A lysine in a loop of the accessory Sec system protein Asp3, from Lactobacillaceae, marks the site studied here. In the starting model, a nanobody (VHH) meets it with hydrogen bonds, a salt bridge and an aromatic ring. The rest of the site consists of largely hydrophobic strands and of loops carrying further lysines and a serine-proline-glycine stretch.

Target sequence: MNFEIKWYQDNSDYFFYGSKVKFNHDKSVSFRNDIMSPGTSIVRWSSKLPFQSNRILMELPLLKRNQKYQLTVDSKSIPENKFFVLITFFDRFDNKVGMEVIKNSNQEFVYLEDAYNYQIELINKGARIIEFDKLVISDSVD

Starting nanobody: EVQLVESGGGLVQAGGSLRLSCVASGITVRFNSMAWYRQPPGNERDWVATIYARLTFYADSVKGRFTVSRDNAKNTLYLQMNSLEPEDTATYYCWDNDNQIWGQGTLVTVSS

Here is the predicted structure of the unmutated complex.
């Protein structure tokens, strides 16, 4: 599979305080925040679907437990390398059961055996500006 | 019902060390983005350090001198402060970014 994760104005949960966000014509996003501390979530996607709209856009794909996947990160920061991607896994009672830190633009992860849902976050690491295009989840090559 | 309680502040001479503690209740610190901030007298609250997903981040002014850590069994966040300088004098606050909750603060005074 090959699933593209985009940042949408209407669907994505993102940090507003002190933020200037531009949703570009090519569907990329320019995000600026000069006051956000490192470790703060910039934008979040969840595998749990909202049921409020007939045209619900799936934020994250359904993944198979214990399967390897590849995450590709198509995003840049100013200064360079001042963000990372975090995958958080939840059990069926919404308890956090694991985390995976993605530091590289292309990195493998395993969907945890105990996971029922997951979320993906873009985490500030000292960026003033983020130019975000997409994340891609694809099948991994063993 | 989330509460953060800092302790370990006090008076210390320049060059000395202190360890601050932040005991949390109503949350589990293991999975949250947890931070230390400080407010020098008469100034704005400044970011000091963050711990999230086993990663640590530090303000340039404290790199190499301060270490943030946590003890998941005690649900406690720590700030180890070494080589303290008078400029480190401030009220230090624990911050849970996930719940947007501050502690009450603990005062650190560094004398020359």

Numbering is sequential along each chain, not by an antibody scheme. The lysine is target K96, reached by the binder's CDR1 and CDR3, while CDR2 covers target F84, L86, M99, V101 and I123. All structures and changes in binding are computed predictions, not measurements. Each round applies one or more swaps to the baseline, the best binder design so far.

## Round 1: Y52F/L55F

Both swaps lie in CDR2. Binder Y52 rests against target L86, M99 and I123 and hydrogen-bonds to E121, while binder L55 touches target F84 and V101. The pair ranks better and becomes the baseline.

F52 gives up the hydrogen bond and sits against target G39, L86 and I123. F55 keeps the leucine's partners and reaches target K103, which now also has binder R54 nearby. The phenyl rings probably suit this hydrophobic surface, though neither swap can be credited alone.

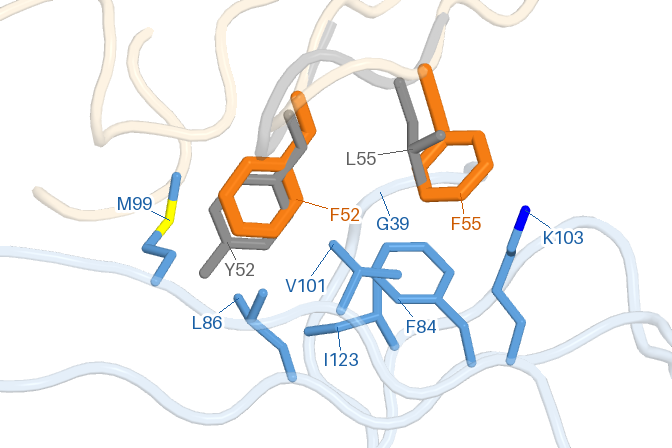
Y52F/L55F, with old side chains in gray, new ones in orange, and target G39, F84, L86, M99, V101, K103 and I123 in blue. The close-ups each come from a single predicted structure, whose polar contacts are dashed; a bond that most other predictions lack is treated as absent in the text.

## Round 2: F31Y

In CDR1, F31 lies along target K96, V97, G98 and M99, and its backbone hydrogen-bonds to K96. Adding a hydroxyl is predicted to be neutral, so the baseline stays. Y31 makes the same contacts, and binder F52 picks up target M99. The ring appears to do the work, with little help from the hydroxyl.

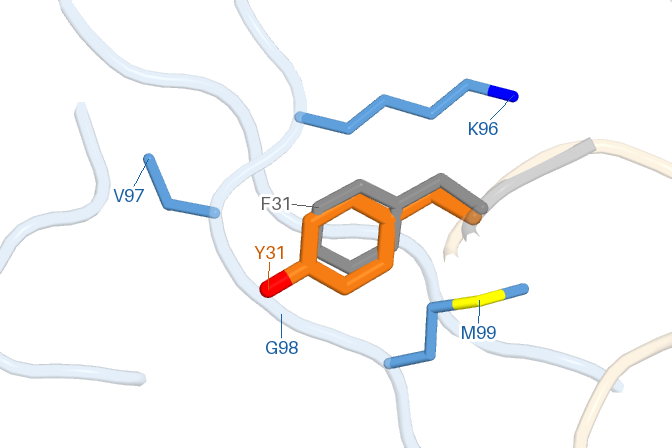
F31Y beside target K96, V97, G98 and M99.

## Round 3: S33L

Leucine replaces S33, a CDR1 serine that hydrogen-bonds to the backbone of target G39. Predicted affinity is far lower, and the variant cannot be placed reliably on the target. Leucine has no hydroxyl for that bond and may also be too bulky so close to the target's loop.

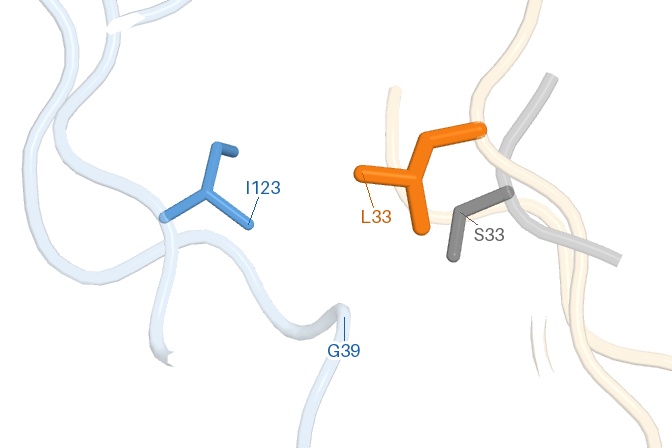
S33L with target G39 and I123.

## Round 4: F31L

This swap puts a branched aliphatic side chain in place of the ring that covers target K96 through M99. The design ranks worse. Its binding geometry is uncertain, but the contrast with tyrosine suggests that this stretch favors a broad, flat ring over hydrophobicity alone.

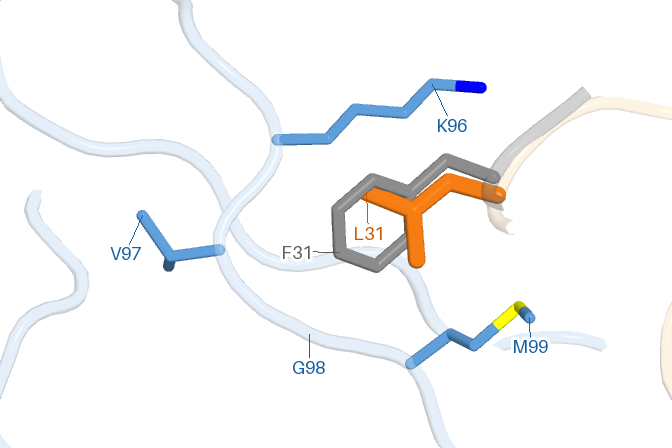
F31L and the target stretch from K96 to M99.

## Round 5: F52P

Binder F52, which contacts target G39, L86 and I123, becomes proline. The swap is predicted to be strongly deleterious, and no trustworthy model of the complex emerges. Proline removes the aromatic surface and restricts the backbone, so it could both uncover the hydrophobic patch and distort CDR2.

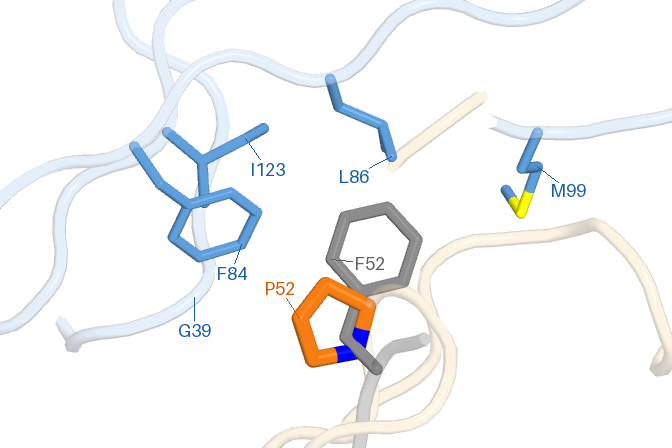
F52P with target G39, F84, L86, M99 and I123.

## Round 6: F31Y/D98N

Binder F31 lies along target K96 through M99, and binder D98, in CDR3, forms a salt bridge with K96. With tyrosine and asparagine in their places, predicted affinity is lower.

Y31 retains the backbone hydrogen bond and most of the packing but loses target V97. N98 only grazes target K96, and binder F55 leaves target K103. Because F31Y alone is neutral on this baseline, the likely cause is D98N, whose uncharged amide cannot form the salt bridge.

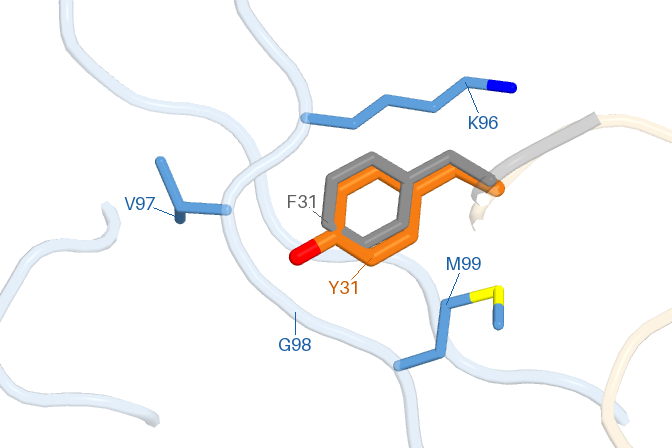
The F31Y swap of this pair, with target K96 through M99.

## Round 7: S33T/A53F

Two small residues grow: S33, hydrogen-bonded to the backbone of target G39, and A53 in CDR2, which just brushes target M99 and V101. The pair ranks far worse, with no dependable arrangement on the target. Crowding is plausible at either position, and this round cannot separate them.

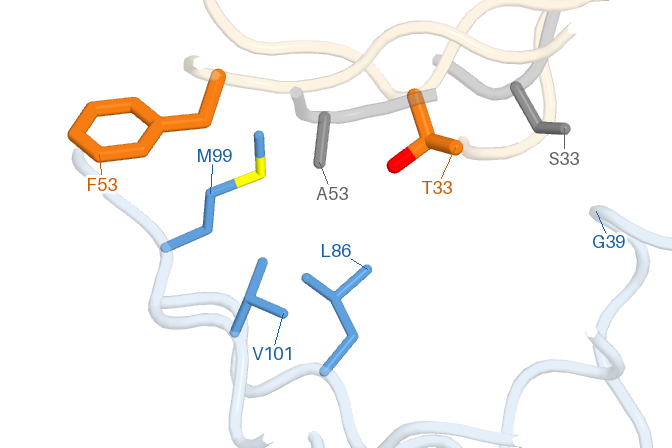
S33T/A53F with target G39, L86, M99 and V101.

## Round 8: A53V

Here valine replaces the same alanine, whose methyl group scarcely reaches target M99 and V101. The swap is predicted to be beneficial and joins Y52F/L55F in the baseline.

V53 settles against target V101, although binder F31 loses its contact with target G98. The modest extra bulk probably fills a small hydrophobic gap that alanine leaves open.

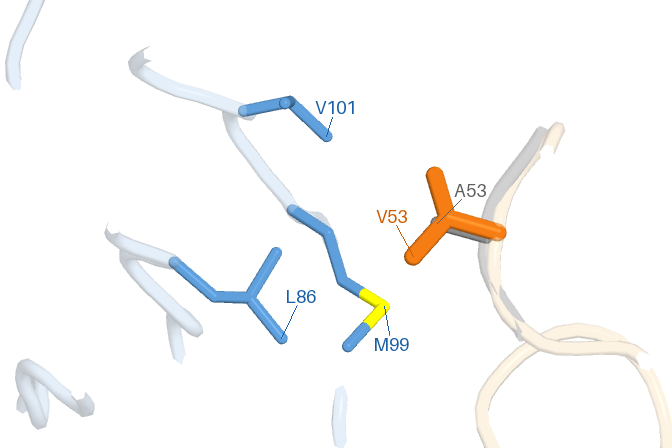
A53V near target L86, M99 and V101.

## Round 9: F31S/F57Y

In this baseline, F31 touches target K96, V97 and M99, while F57 in CDR2 rests on target P38 and K125. Changing them to serine and tyrosine gives a far lower predicted affinity.

The nanobody shifts, leaving S31 in faint contact with target K96 and Y57 without a stable partner. Binder V53 comes off target V101, and binder F55 off target F84. The binder's framework residue Y37 gains hydrogen bonds and packing with target S37, apparently too little to offset the lost hydrophobic contact. Either swap could drive the shift.

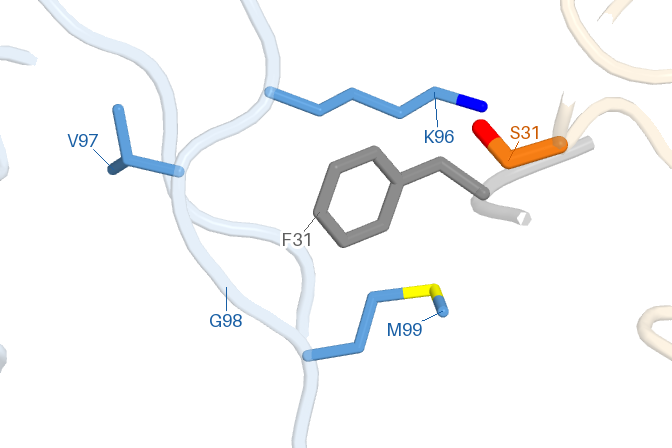
The F31S swap of this pair, with target K96 through M99.

## Round 10: F31Q/R54Y

Glutamine replaces the ring lying on target K96, V97 and M99. Tyrosine replaces R54 in CDR2, which touches target V101 and sits near the like charge of target K103. Together they are predicted to be strongly deleterious.

The modelled complex is too uncertain to interpret. Losing the ring at binder position 31 is a reasonable suspect given round 4, but the effect of R54Y remains unknown.

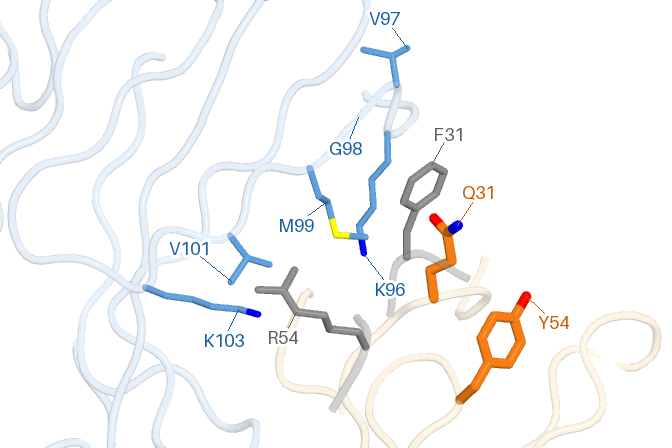
F31Q/R54Y with target K96 through M99, V101 and K103.

## Round 11: F31L/F52Y

Binder F31 contacts target K96, V97 and M99, and binder F52 now spans target G39, F84, L86, M99 and I123. With leucine at the first position and the original tyrosine at the second, the design ranks far worse.

L31 keeps the backbone hydrogen bond but loses target V97. Y52 touches only target L86 and I123, without recovering its bond to E121. Thinner packing at both positions may explain the drop, though their shares are unresolved.

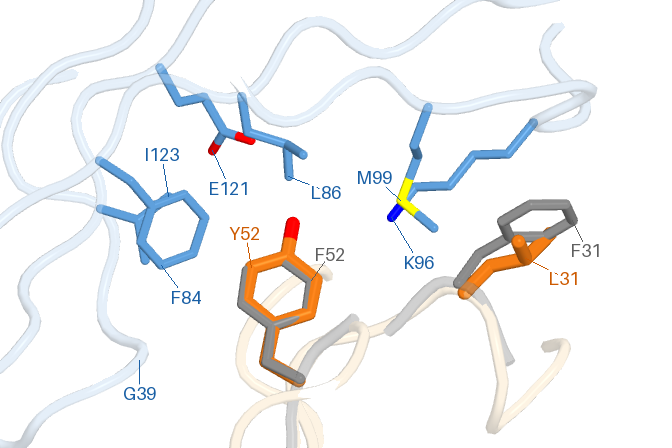
F31L/F52Y with target G39, F84, L86, K96, M99, E121 and I123.

## Round 12: V53F

The valine that sits against target V101 is enlarged to phenylalanine. Predicted affinity is far lower, and the binder finds no convincing placement. Taken with the alanine and valine results, this suggests a gap with room for a small branched side chain but not for a ring.

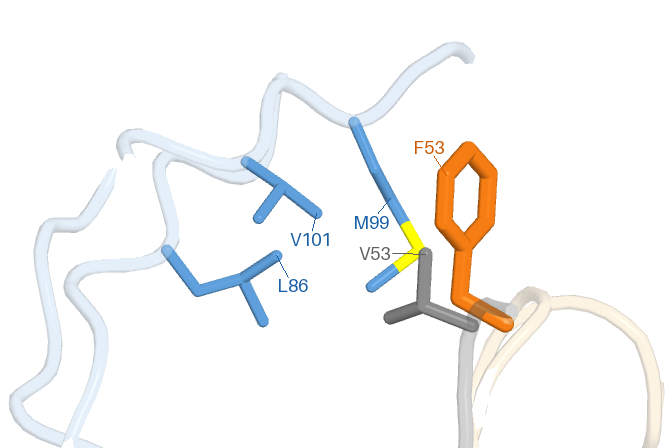
V53F near target L86, M99 and V101.

## Round 13: F31I/F55Q

These swaps replace F31, on target K96, V97 and M99, and F55, on target F84 and V101. The combination is predicted to be strongly deleterious.

Neither new residue holds a lasting contact, and the nanobody moves. Binder N32 loses its hydrogen bond to target K96, and binder V53 parts from target V101. The rings may hold CDR1 and CDR2 in position, so that removing both also displaces their neighbors.

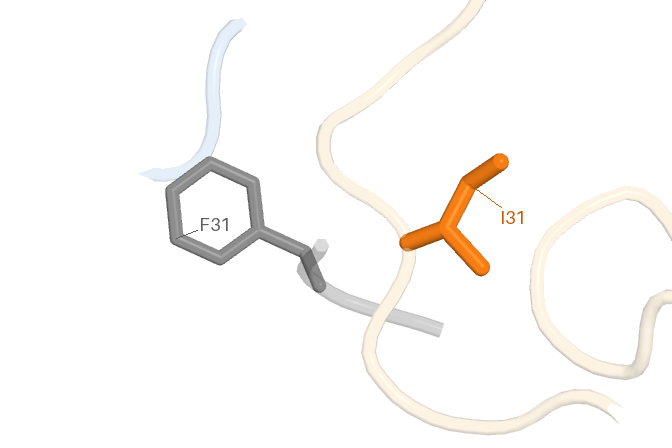
F31I, with the old binder overlaid on the new pose and no target residue close enough to draw.

## Round 14: F57L

Leucine takes the place of the CDR2 ring resting on target P38 and K125. The variant ranks far worse, and its contacts cannot be assigned with confidence. Aromatic faces pack well against proline rings and lysine's methylene chain, a fit that leucine probably cannot reproduce.

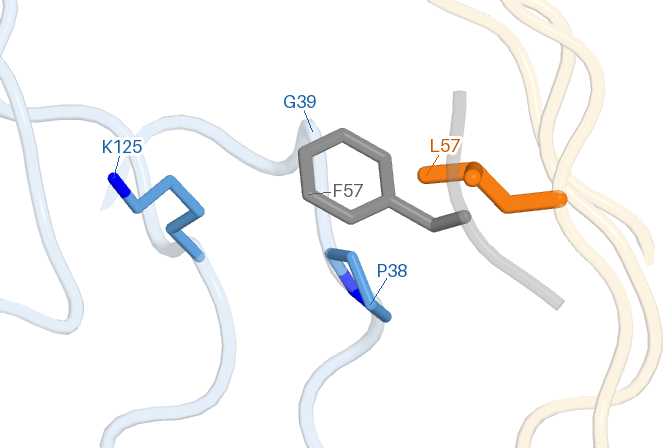
F57L with target P38, G39 and K125.

## Round 15: R54E

This swap reverses the charge of binder R54, which touches target V101 and lies close to target K103. Predicted affinity is far higher, and R54E is carried into the baseline.

E54 forms a salt bridge with target K103. Binder F31 also regains target G98, and binder F55 extends to target K125. Turning a repulsion into an attraction is the likely reason for so large a gain.

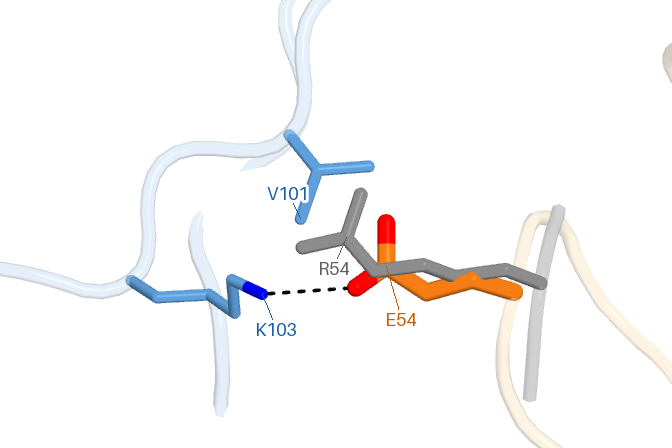
R54E with target V101 and K103.

## Round 16: F55Q

Binder F55 now lies against target F84, V101, K103 and K125. Exchanging it for glutamine is predicted to be strongly deleterious.

Q55 only skims target F84 and K125, and the salt bridge from binder E54 to target K103 disappears. A flexible polar side chain seems a poor match for this surface, and the ring may also help align the neighboring charge pair.

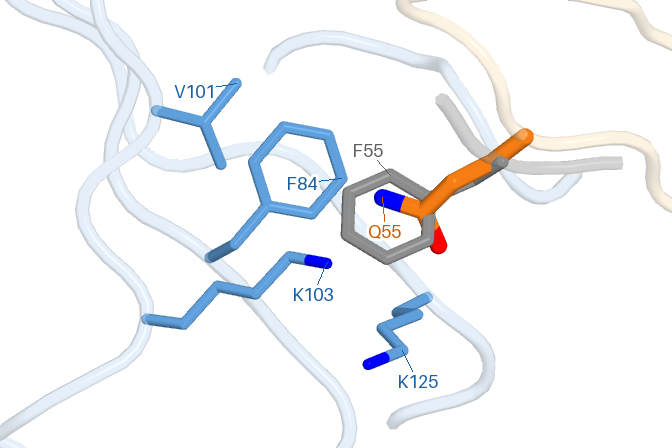
F55Q with target F84, V101, K103 and K125.

## Round 17: F31Y/N99T

Binder F31 covers target K96 through M99, whereas binder N99, in CDR3, has no persistent contact with the target. With tyrosine and threonine in these positions, the design ranks worse and the baseline stays.

Y31 preserves the ring's contacts and adds a hydrogen bond to the backbone of target V97, while T99 likewise finds no steady partner. These contacts do not explain the decline. An effect on CDR3 shape is possible, but N99T is not tested alone.

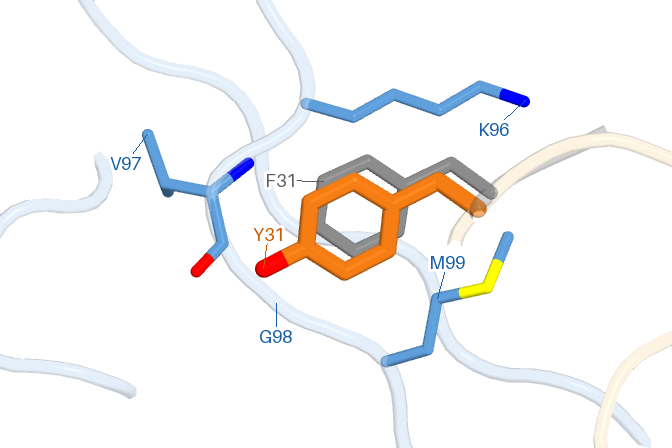
The F31Y swap of this pair, beside target K96, V97, G98 and M99.

## The resulting design

The best design overall is the baseline from round 15, carrying Y52F/A53V/R54E/L55F, all in CDR2. It ranks far better than the starting nanobody, and its interface is predicted with confidence.

Final sequence: EVQLVESGGGLVQAGGSLRLSCVASGITVRFNSMAWYRQPPGNERDWVATIFVEFTFYADSVKGRFTVSRDNAKNTLYLQMNSLEPEDTATYYCWDNDNQIWGQGTLVTVSS

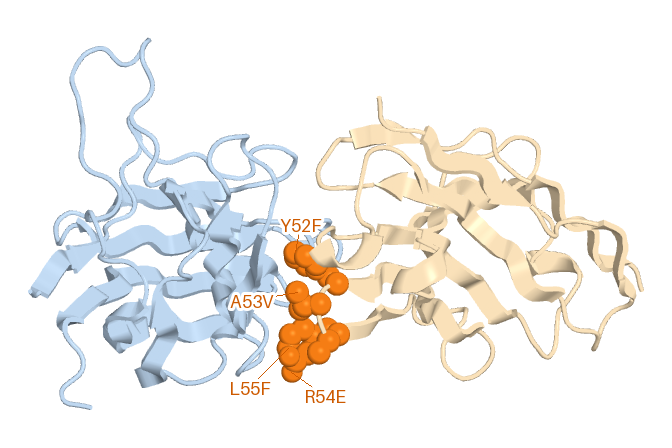
The whole final complex, with the target in pale blue, the binder in pale orange and the side chains that differ from the start as orange spheres.

## What this target wants

The predictions favor a hydrophobic CDR2 over the target's strands. Binder F52 covers target G39, F84, L86, M99 and I123, binder F55 spans target F84, V101, K103 and K125, and binder F57 rests on target P38 and K125. Among these rings, position 53 does best with a modest hydrophobic side chain, valine. In CDR1, position 31 favors an aromatic ring along target K96 through M99, with no predicted advantage for tyrosine over phenylalanine.

Around this packing, the models favor acidic partners for the lysines: binder E54 for target K103 and binder D98 for target K96. The best design also retains the hydrogen bonds from binder N32 to target K96 and from the small binder S33 to the backbone of target G39, along with framework W47 against target S37 and P38. N32 and W47 are never varied.

The predictions argue against bulky residues at binder positions 33 and 53, proline at 52, and aliphatic or polar non-aromatic replacements like those tried for the rings at 31, 55 and 57. They also disfavor a positive charge at 54 and, probably, loss of the negative charge at 98.